The target was PTS sugar transporter subunit IIB, from Bacillales.

Target sequence: MKILLCCAAGMSTSLLVRKLQSLVSKEKKGYVIQAMDQDSAEVHLKNFDVVLIGPQIRYTLPRLKKIGESYEIPVEVINPTDYGRNNVEAILAFAEQLFSKKQEKLD

Starting binder: SQEEREYFKKVAEEYYELFIKAGAPDYLLKRFKKVLNTIRRLVKEGAPESEMKKIFRQHAAIFDEIVFWLYGPNN

This is the structural model for those sequences.
């Protein structure tokens, strides 16, 4: 599963990404985690299976979700609590849930 | 677009209420409120995209400070 993390540039985001990449390297071999800002995400979103939006840029959701729908890629916002705690286990589980739900509906 | 700008304002208002309920410190809430009031003004005025981008960045910065204060130690 390829996960795109769309977030504002910053040190806090880099730590979250590193923790998430470390988690998948240990427990979910074959998963790919890549982070981008919203402009890059618009271009590259089609190459991923799930898109997670950082809550500090939640305002991007309608635009990115519309693009994701054209490629049948789920796009959703990480909740502020998991984001602030760097709860990478919960964030990964959220991504897996989104992927499973979209596959079940096939629309 | 104006729909996206109205959504941004709505999202910021929702987070302000969330942060009050969560017990964010007054100095951070005051900073967030200033950004929220600027958002309200710029959306009402139909401000140019360059001004909107500035406030997007300010919103993201104060948002991160608040959630890391509330929910996690930041290194």
């Amino acid at each position: 599963m390829k996960i795109l993390l769309c977030c504002a540039a910053g040190m806090s985001t880099s730590l979250l990404v590193r923790k998430l990449q470390s988690l998948v390297s240990k427990e979910k071999k074959g998963y790919v985690i890549q982070a981008m800002d919203q402009d890059s995400a618009e271009v590259h979103l089609k190459n991923f299976d799930v898109v997670l939006i950082g809550p500090q840029i939640r305002y991007t959701l309608p635009r990115l979700k519309k693009i994701g729908e054209s490629y049948e890629i789920p796009v959703e916002v990480i909740n502020p609590t998991d984001y602030g705690r760097n709860n990478v286990e919960a964030i990964l589980a959220f991504a897996e849930q989104l992927f499973s739900k979209k596959q079940e509906k096939l629309d | 677009s104006q729909e996206e700008r109205e959504y941004f304002k709505k999202v910021a208002e929702e987070y302000y209420e969330l942060f009050i309920k969560a017990g964010a410190p007054d100095y951070l809430l005051k900073r967030f409120k200033k950004v929220l009031n600027t958002i309200r003004r710029l959306v009402k005025e139909g401000a140019p995209e360059s001004e909107m981008k500035k406030i997007f960045r300010q919103h993201a910065a104060i948002f991160d400070e608040i959630v890391f204060w509330l929910y996690g130690p930041n290194n």

All structures and outcomes described here were computed, not measured in a laboratory.

Round 1 combined D64A and F68N on the binder's third helix. D64 had hydrogen-bonded to target Y83, while F68 had rested against target S12 and Y83. The variant underperformed the starting design in silico, so the start remained the reference, the best design so far. Neither new residue held a steady contact, and binder H59 lost its hydrogen bond to the target Q56 backbone. Stripping both side chains away from Y83 probably loosened this patch.

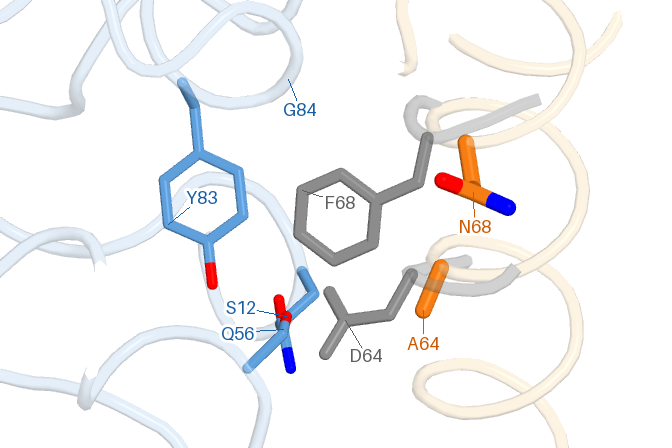
D64A and F68N near target S12, Q56, Y83 and G84, with old side chains gray, new ones orange and target residues blue. In every panel, a dashed line is a polar contact in that particular model; the text follows the consensus of the predictions, so the two can differ.

Round 2 placed Y15E and L18E on the first helix. Y15 had lain against target P55, R58 and P80, hydrogen-bonding to the P55 backbone, whereas L18 had only grazed P80. The pair was expected to enhance affinity, and this variant became the reference. Both glutamates formed salt bridges with target R58, suggesting that pairing with its positive charge was worth more than the tyrosine's contacts.

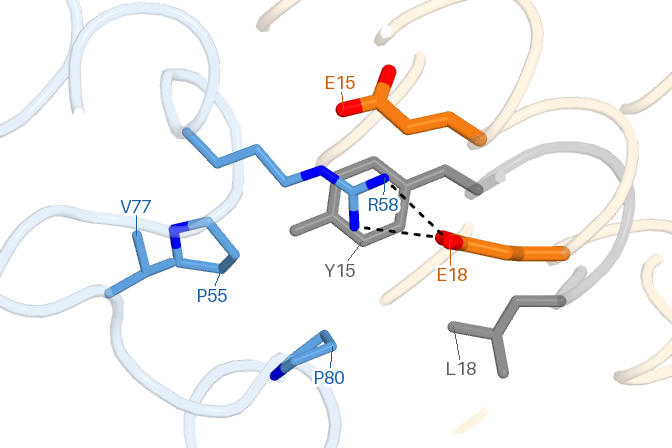
Y15E and L18E beside target P55, R58 and P80.

Round 3 introduced F8M and V11W on the first helix and Y71N on the third. F8 had touched target Y59, V11 target R58 and Y59, and Y71 target P80, T81 and G84. In silico, the variant underperformed the reference by a wide margin. N71 gained a hydrogen bond to target R85, but binder E14, E15 and E18 all lost their salt bridges to R58. The bulky tryptophan, lying against that arginine, may have disturbed them.

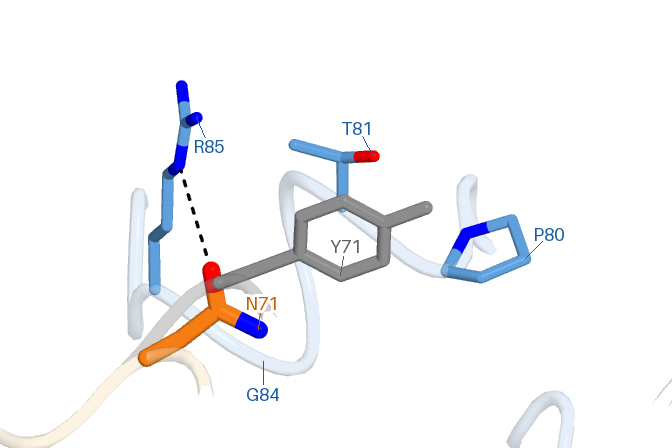
Y71N with target P80, T81, G84 and R85.

In round 4, V11L changed the valine against target R58 and Y59, and D64Q changed the aspartate against target Q56 and Y83. Together they were expected to reduce affinity. L11 kept the valine's partners, while Q64 left Y83 to touch target M11 and hydrogen-bond to Q56. Binder E15 and E18 no longer paired with R58, perhaps because the larger leucine crowded it.

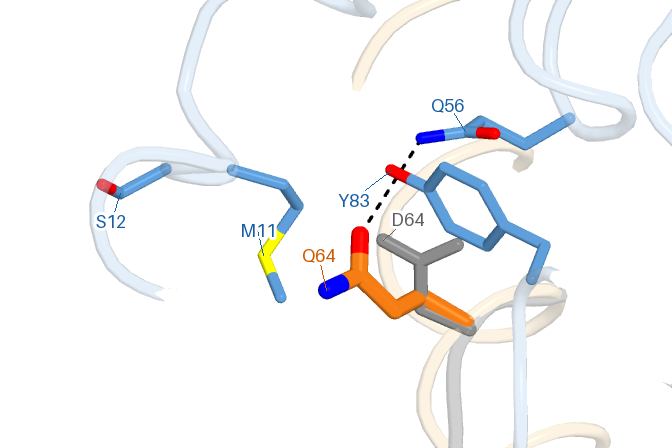
D64Q among target M11, S12, Q56 and Y83.

Round 5 brought E15F, E18V and F63V. Both glutamates had paired with target R58, and F63, on the third helix, had covered target P55 and Q56. This combination greatly underperformed in silico. The binder sat differently on the target, with F15 against target P55, P80, Y83 and G84, and V18 against target T81 and G84. Losing two charges and an aromatic ring plausibly removed what had set its orientation.

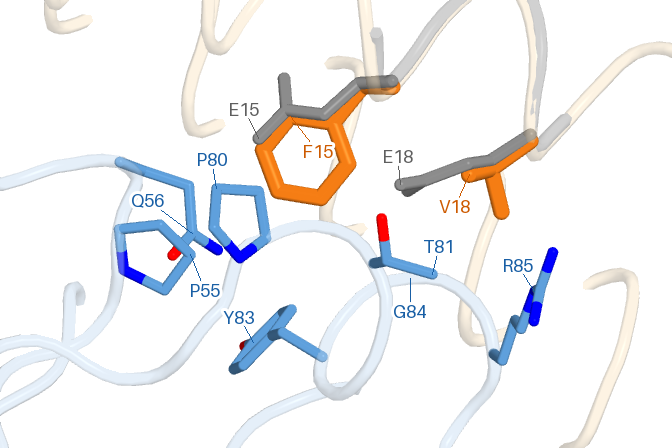
E15F and E18V near target P55, P80, T81, Y83 and G84, with the old binder overlaid on the new pose.

Round 6 tested E18R, A60Y and F68I. E18 had bridged to target R58, A60 on the third helix had touched target Q56, and F68 had only brushed target G84. The mutations were expected to reduce affinity sharply. Although Y60 reached target A8 as well as Q56, R18 put a positive charge next to R58, and binder E15 lost its salt bridge. Repulsion was a likely contributor.

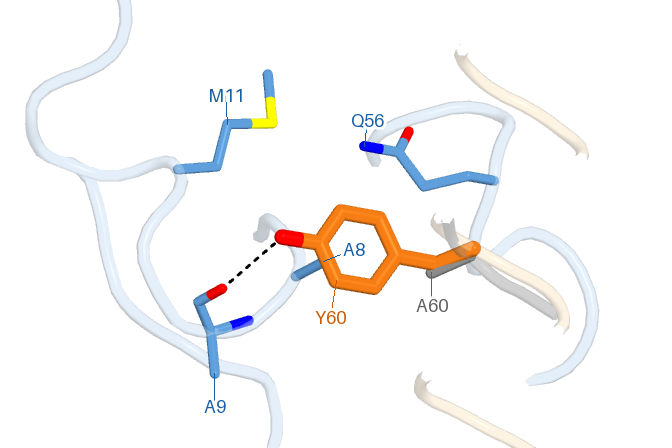
A60Y beside target A8, A9, M11 and Q56.

Round 7 paired F56Y with D64N, both on the third helix. F56 had leaned on target Y59, and D64 had contacted target Q56 and Y83. Predicted affinity was essentially unchanged, and the round 2 design stayed the reference. Y56 still met Y59, while N64 kept only Q56, and binder E15 lost its salt bridge. The hydrogen bond to Y83 thus seemed dispensable here, unless the new tyrosine offset its loss.

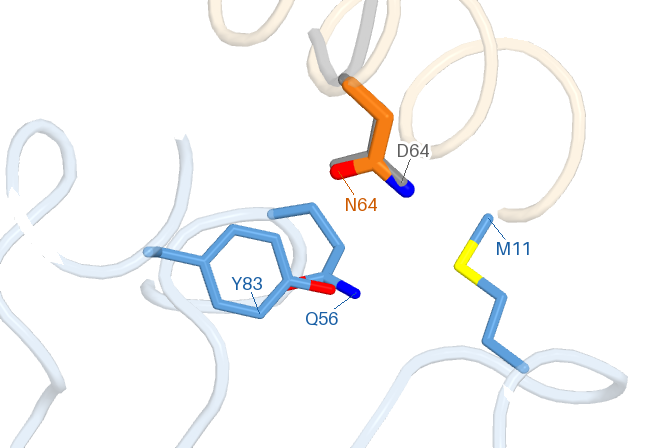
D64N with target M11, Q56 and Y83.

Round 8 made F8V, V11L and Y71F. The first two positions had shared target Y59, with V11 also touching R58, and Y71 had spanned target P80, T81 and G84. The result underperformed in silico. V8 and L11 retained their partners, but F71 slipped off P80, and binder E14 and E18 lost their bridges to R58. As in round 4, leucine at position 11 may have upset the neighboring charge pairs.

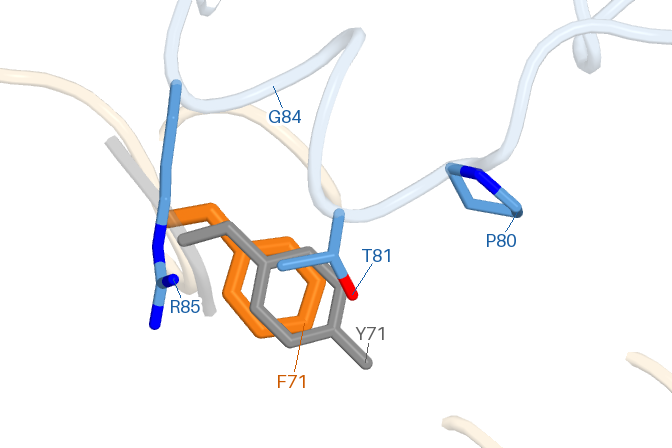
Y71F near target P80, T81, G84 and R85.

Round 9 combined E4L, E15D and F56Y. E4, early in the first helix, had scarcely reached target R63, E15 had paired with target R58, and F56 had touched target Y59. The variant outperformed the reference in silico and replaced it. D15 kept the salt bridge although binder E18 lost its own, Y56 stayed on Y59, and L4 made only glancing contacts. The shorter aspartate may have held R58 more favorably, but the contacts did not single out a cause.

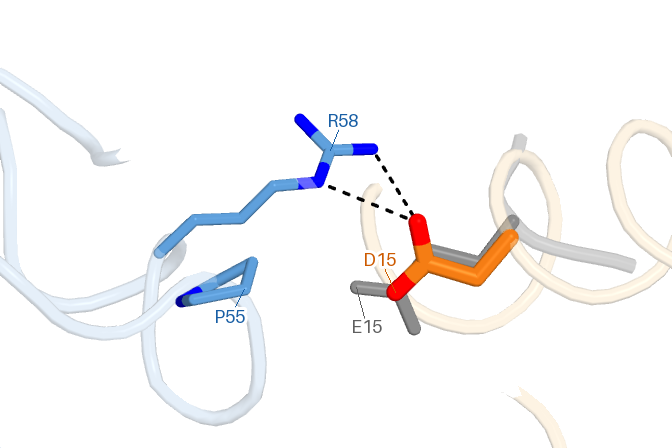
E15D beside target P55 and R58.

Round 10 tried F8Y, V11W and G72K. F8 had contacted target Y59, V11 target R58 and Y59, and G72, in the loop after the third helix, had skimmed target G84. Affinity was expected to be greatly reduced. W11 extended to target L61, yet binder Y7 left Y59, E14 lost its bridge to R58, and H59 lost its bond to target Q56. K72 found no stable partner. Tryptophan again looked too large for this site, though it was never tested alone.

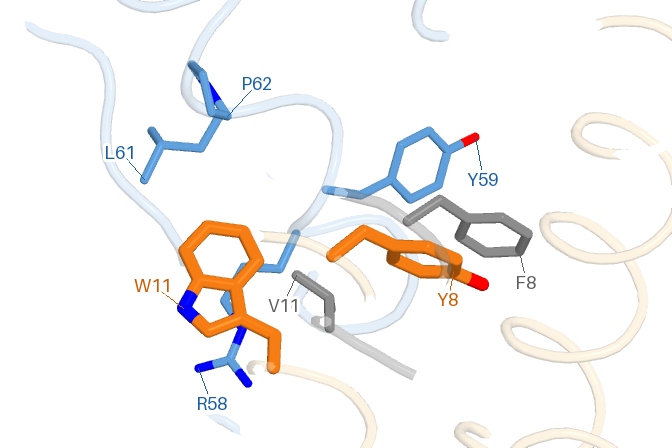
V11W and F8Y among target R58, Y59, L61 and P62.

Round 11 made the single mutation F68L. In the current reference, F68 had lain across target S12, Y83 and G84. The variant performed about equally in silico and was not carried forward. L68 only grazed G84, implying that the ring's contacts had contributed little.

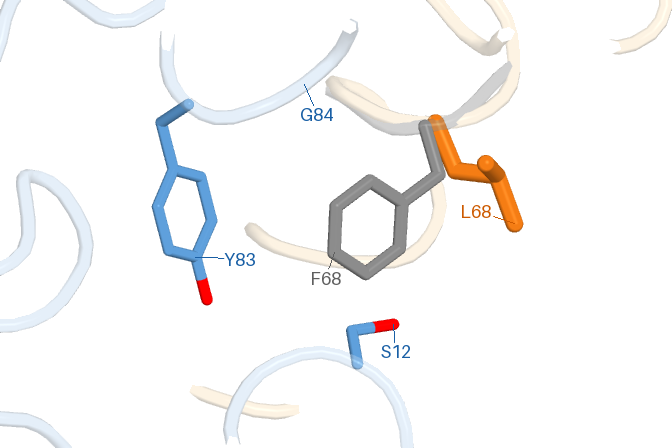
F68L with target S12, Y83 and G84.

In round 12, D64P replaced an aspartate that had hydrogen-bonded to target S12 and Y83 and touched Q56. This was expected to reduce affinity severely. P64 hardly reached Q56, and binder A60 lost contact with it. Since asparagine had been tolerated without the Y83 bond, the likelier problem was proline itself, which lacks a backbone amide hydrogen and tends to distort helices.

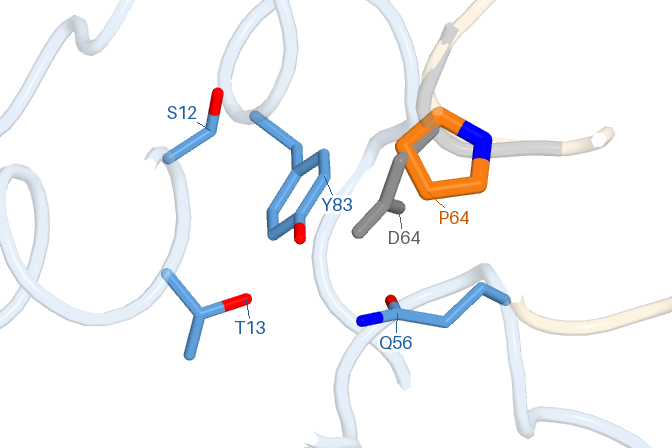
D64P near target S12, T13, Q56 and Y83.

Round 13 tested Y56K alone, changing a tyrosine that had rested on target Y59. The lysine variant outperformed in silico and became the reference. K56 still lay against Y59, so the contacts offered no clear explanation. Lysine can lay its carbon chain along an aromatic ring and attract the ring's face with its charge, which may have helped.

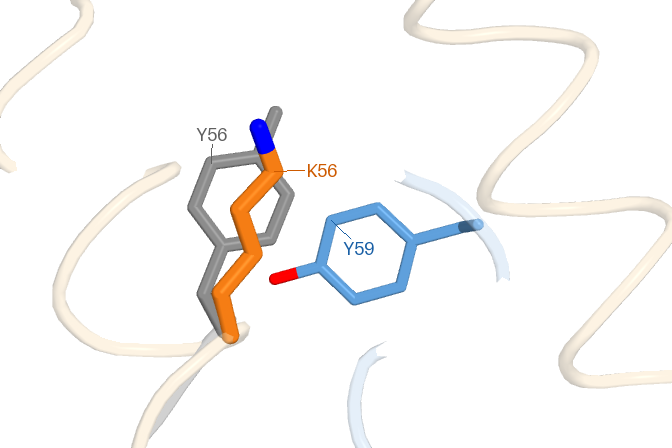
Y56K beside target Y59.

Round 14 introduced Y7F, E14W and K56I. On the first helix, Y7 had touched target Y59 and P62, and E14 had paired with target R58. K56 had also met Y59. In silico, the trio underperformed heavily. F7 preserved both contacts, but W14 only brushed R58 and I56 scarcely reached Y59. The lost salt bridge and looser packing around Y59 probably both mattered.

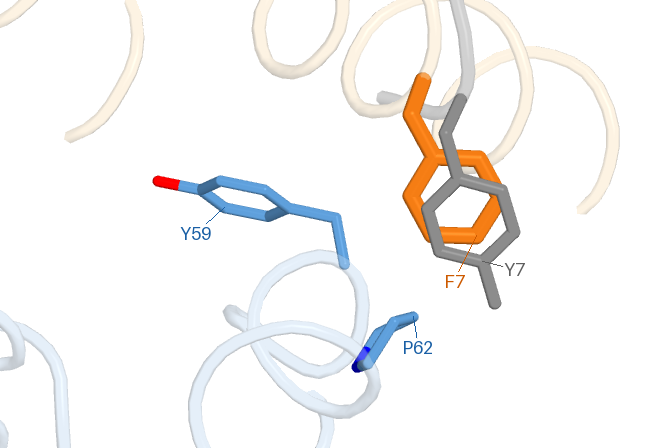
Y7F with target Y59 and P62.

Round 15 comprised V11Y, K56Y and Y71F. V11 had sat against target R58 and Y59, K56 against Y59, and Y71 against target P80, T81 and G84. The set was expected to reduce affinity. All three replacements kept those partners, although binder D64 lost contact with target Q56. Undoing the favorable mutation of round 13 probably explained at least part of the decline.

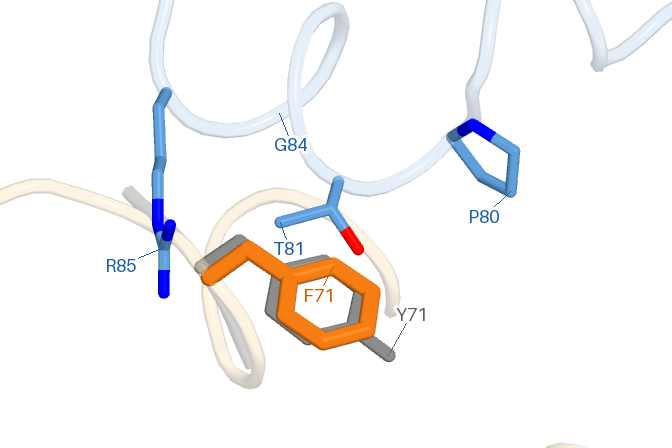
Y71F alongside target P80, T81, G84 and R85.

Round 16 made only V11D, at the valine touching target R58 and Y59. It underperformed the reference in silico by a large margin. D11 formed a salt bridge and a backbone hydrogen bond with R58, but neither it nor binder K56 remained against Y59. A nonpolar contact apparently mattered more here than another charge pair, and shielding an aspartate from water may have added a cost.

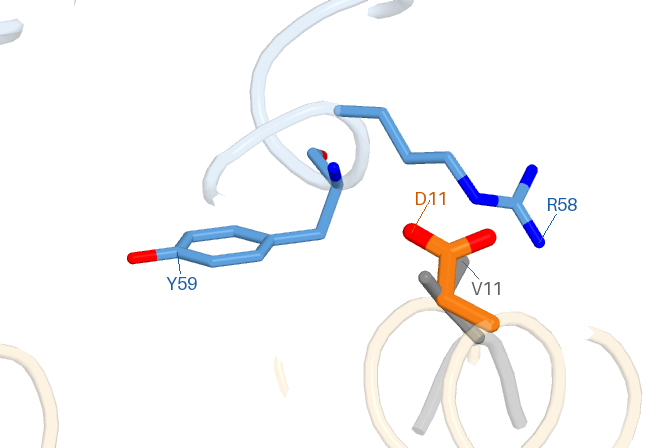
V11D beside target R58 and Y59.

The best design overall came from round 13. It carried E4L, Y15D, L18E and F56K relative to the start, which it far outperformed in silico, and its interface was predicted with confidence.

Final binder: SQELREYFKKVAEEDYEEFIKAGAPDYLLKRFKKVLNTIRRLVKEGAPESEMKKIKRQHAAIFDEIVFWLYGPNN

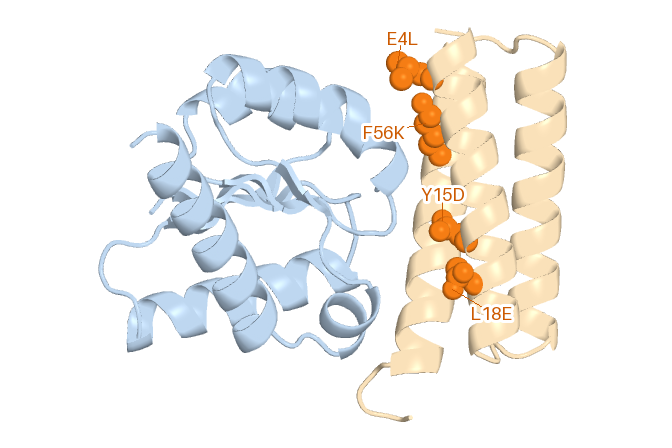
The final complex, with the target pale blue, the binder pale orange and side chains differing from the start as orange spheres.

The predictions favored a binder that met target R58 with acidic side chains and surrounded target Y59 with close packing. Binder E14 and D15 supplied the charges, while aromatic Y7 and F8, small nonpolar V11 and the long side chain of K56 enclosed Y59. On the third helix, binder K53 paired with target D39, and H59, A60 and F63 gathered around target Q56. Binder D64 hydrogen-bonded to target Y83, and aromatic Y71 covered target P80, T81 and G84. Position 68 tolerated leucine, and position 64 appeared to accept asparagine.

The clearest things to avoid, each tested alone, were aspartate at binder position 11 and proline at 64. With less certainty, because the mutations came in groups, the predictions also disfavored enlarging V11, replacing F63 or Y71 with smaller residues, swapping the acids near target R58 for nonpolar side chains, and placing a positive charge beside that arginine.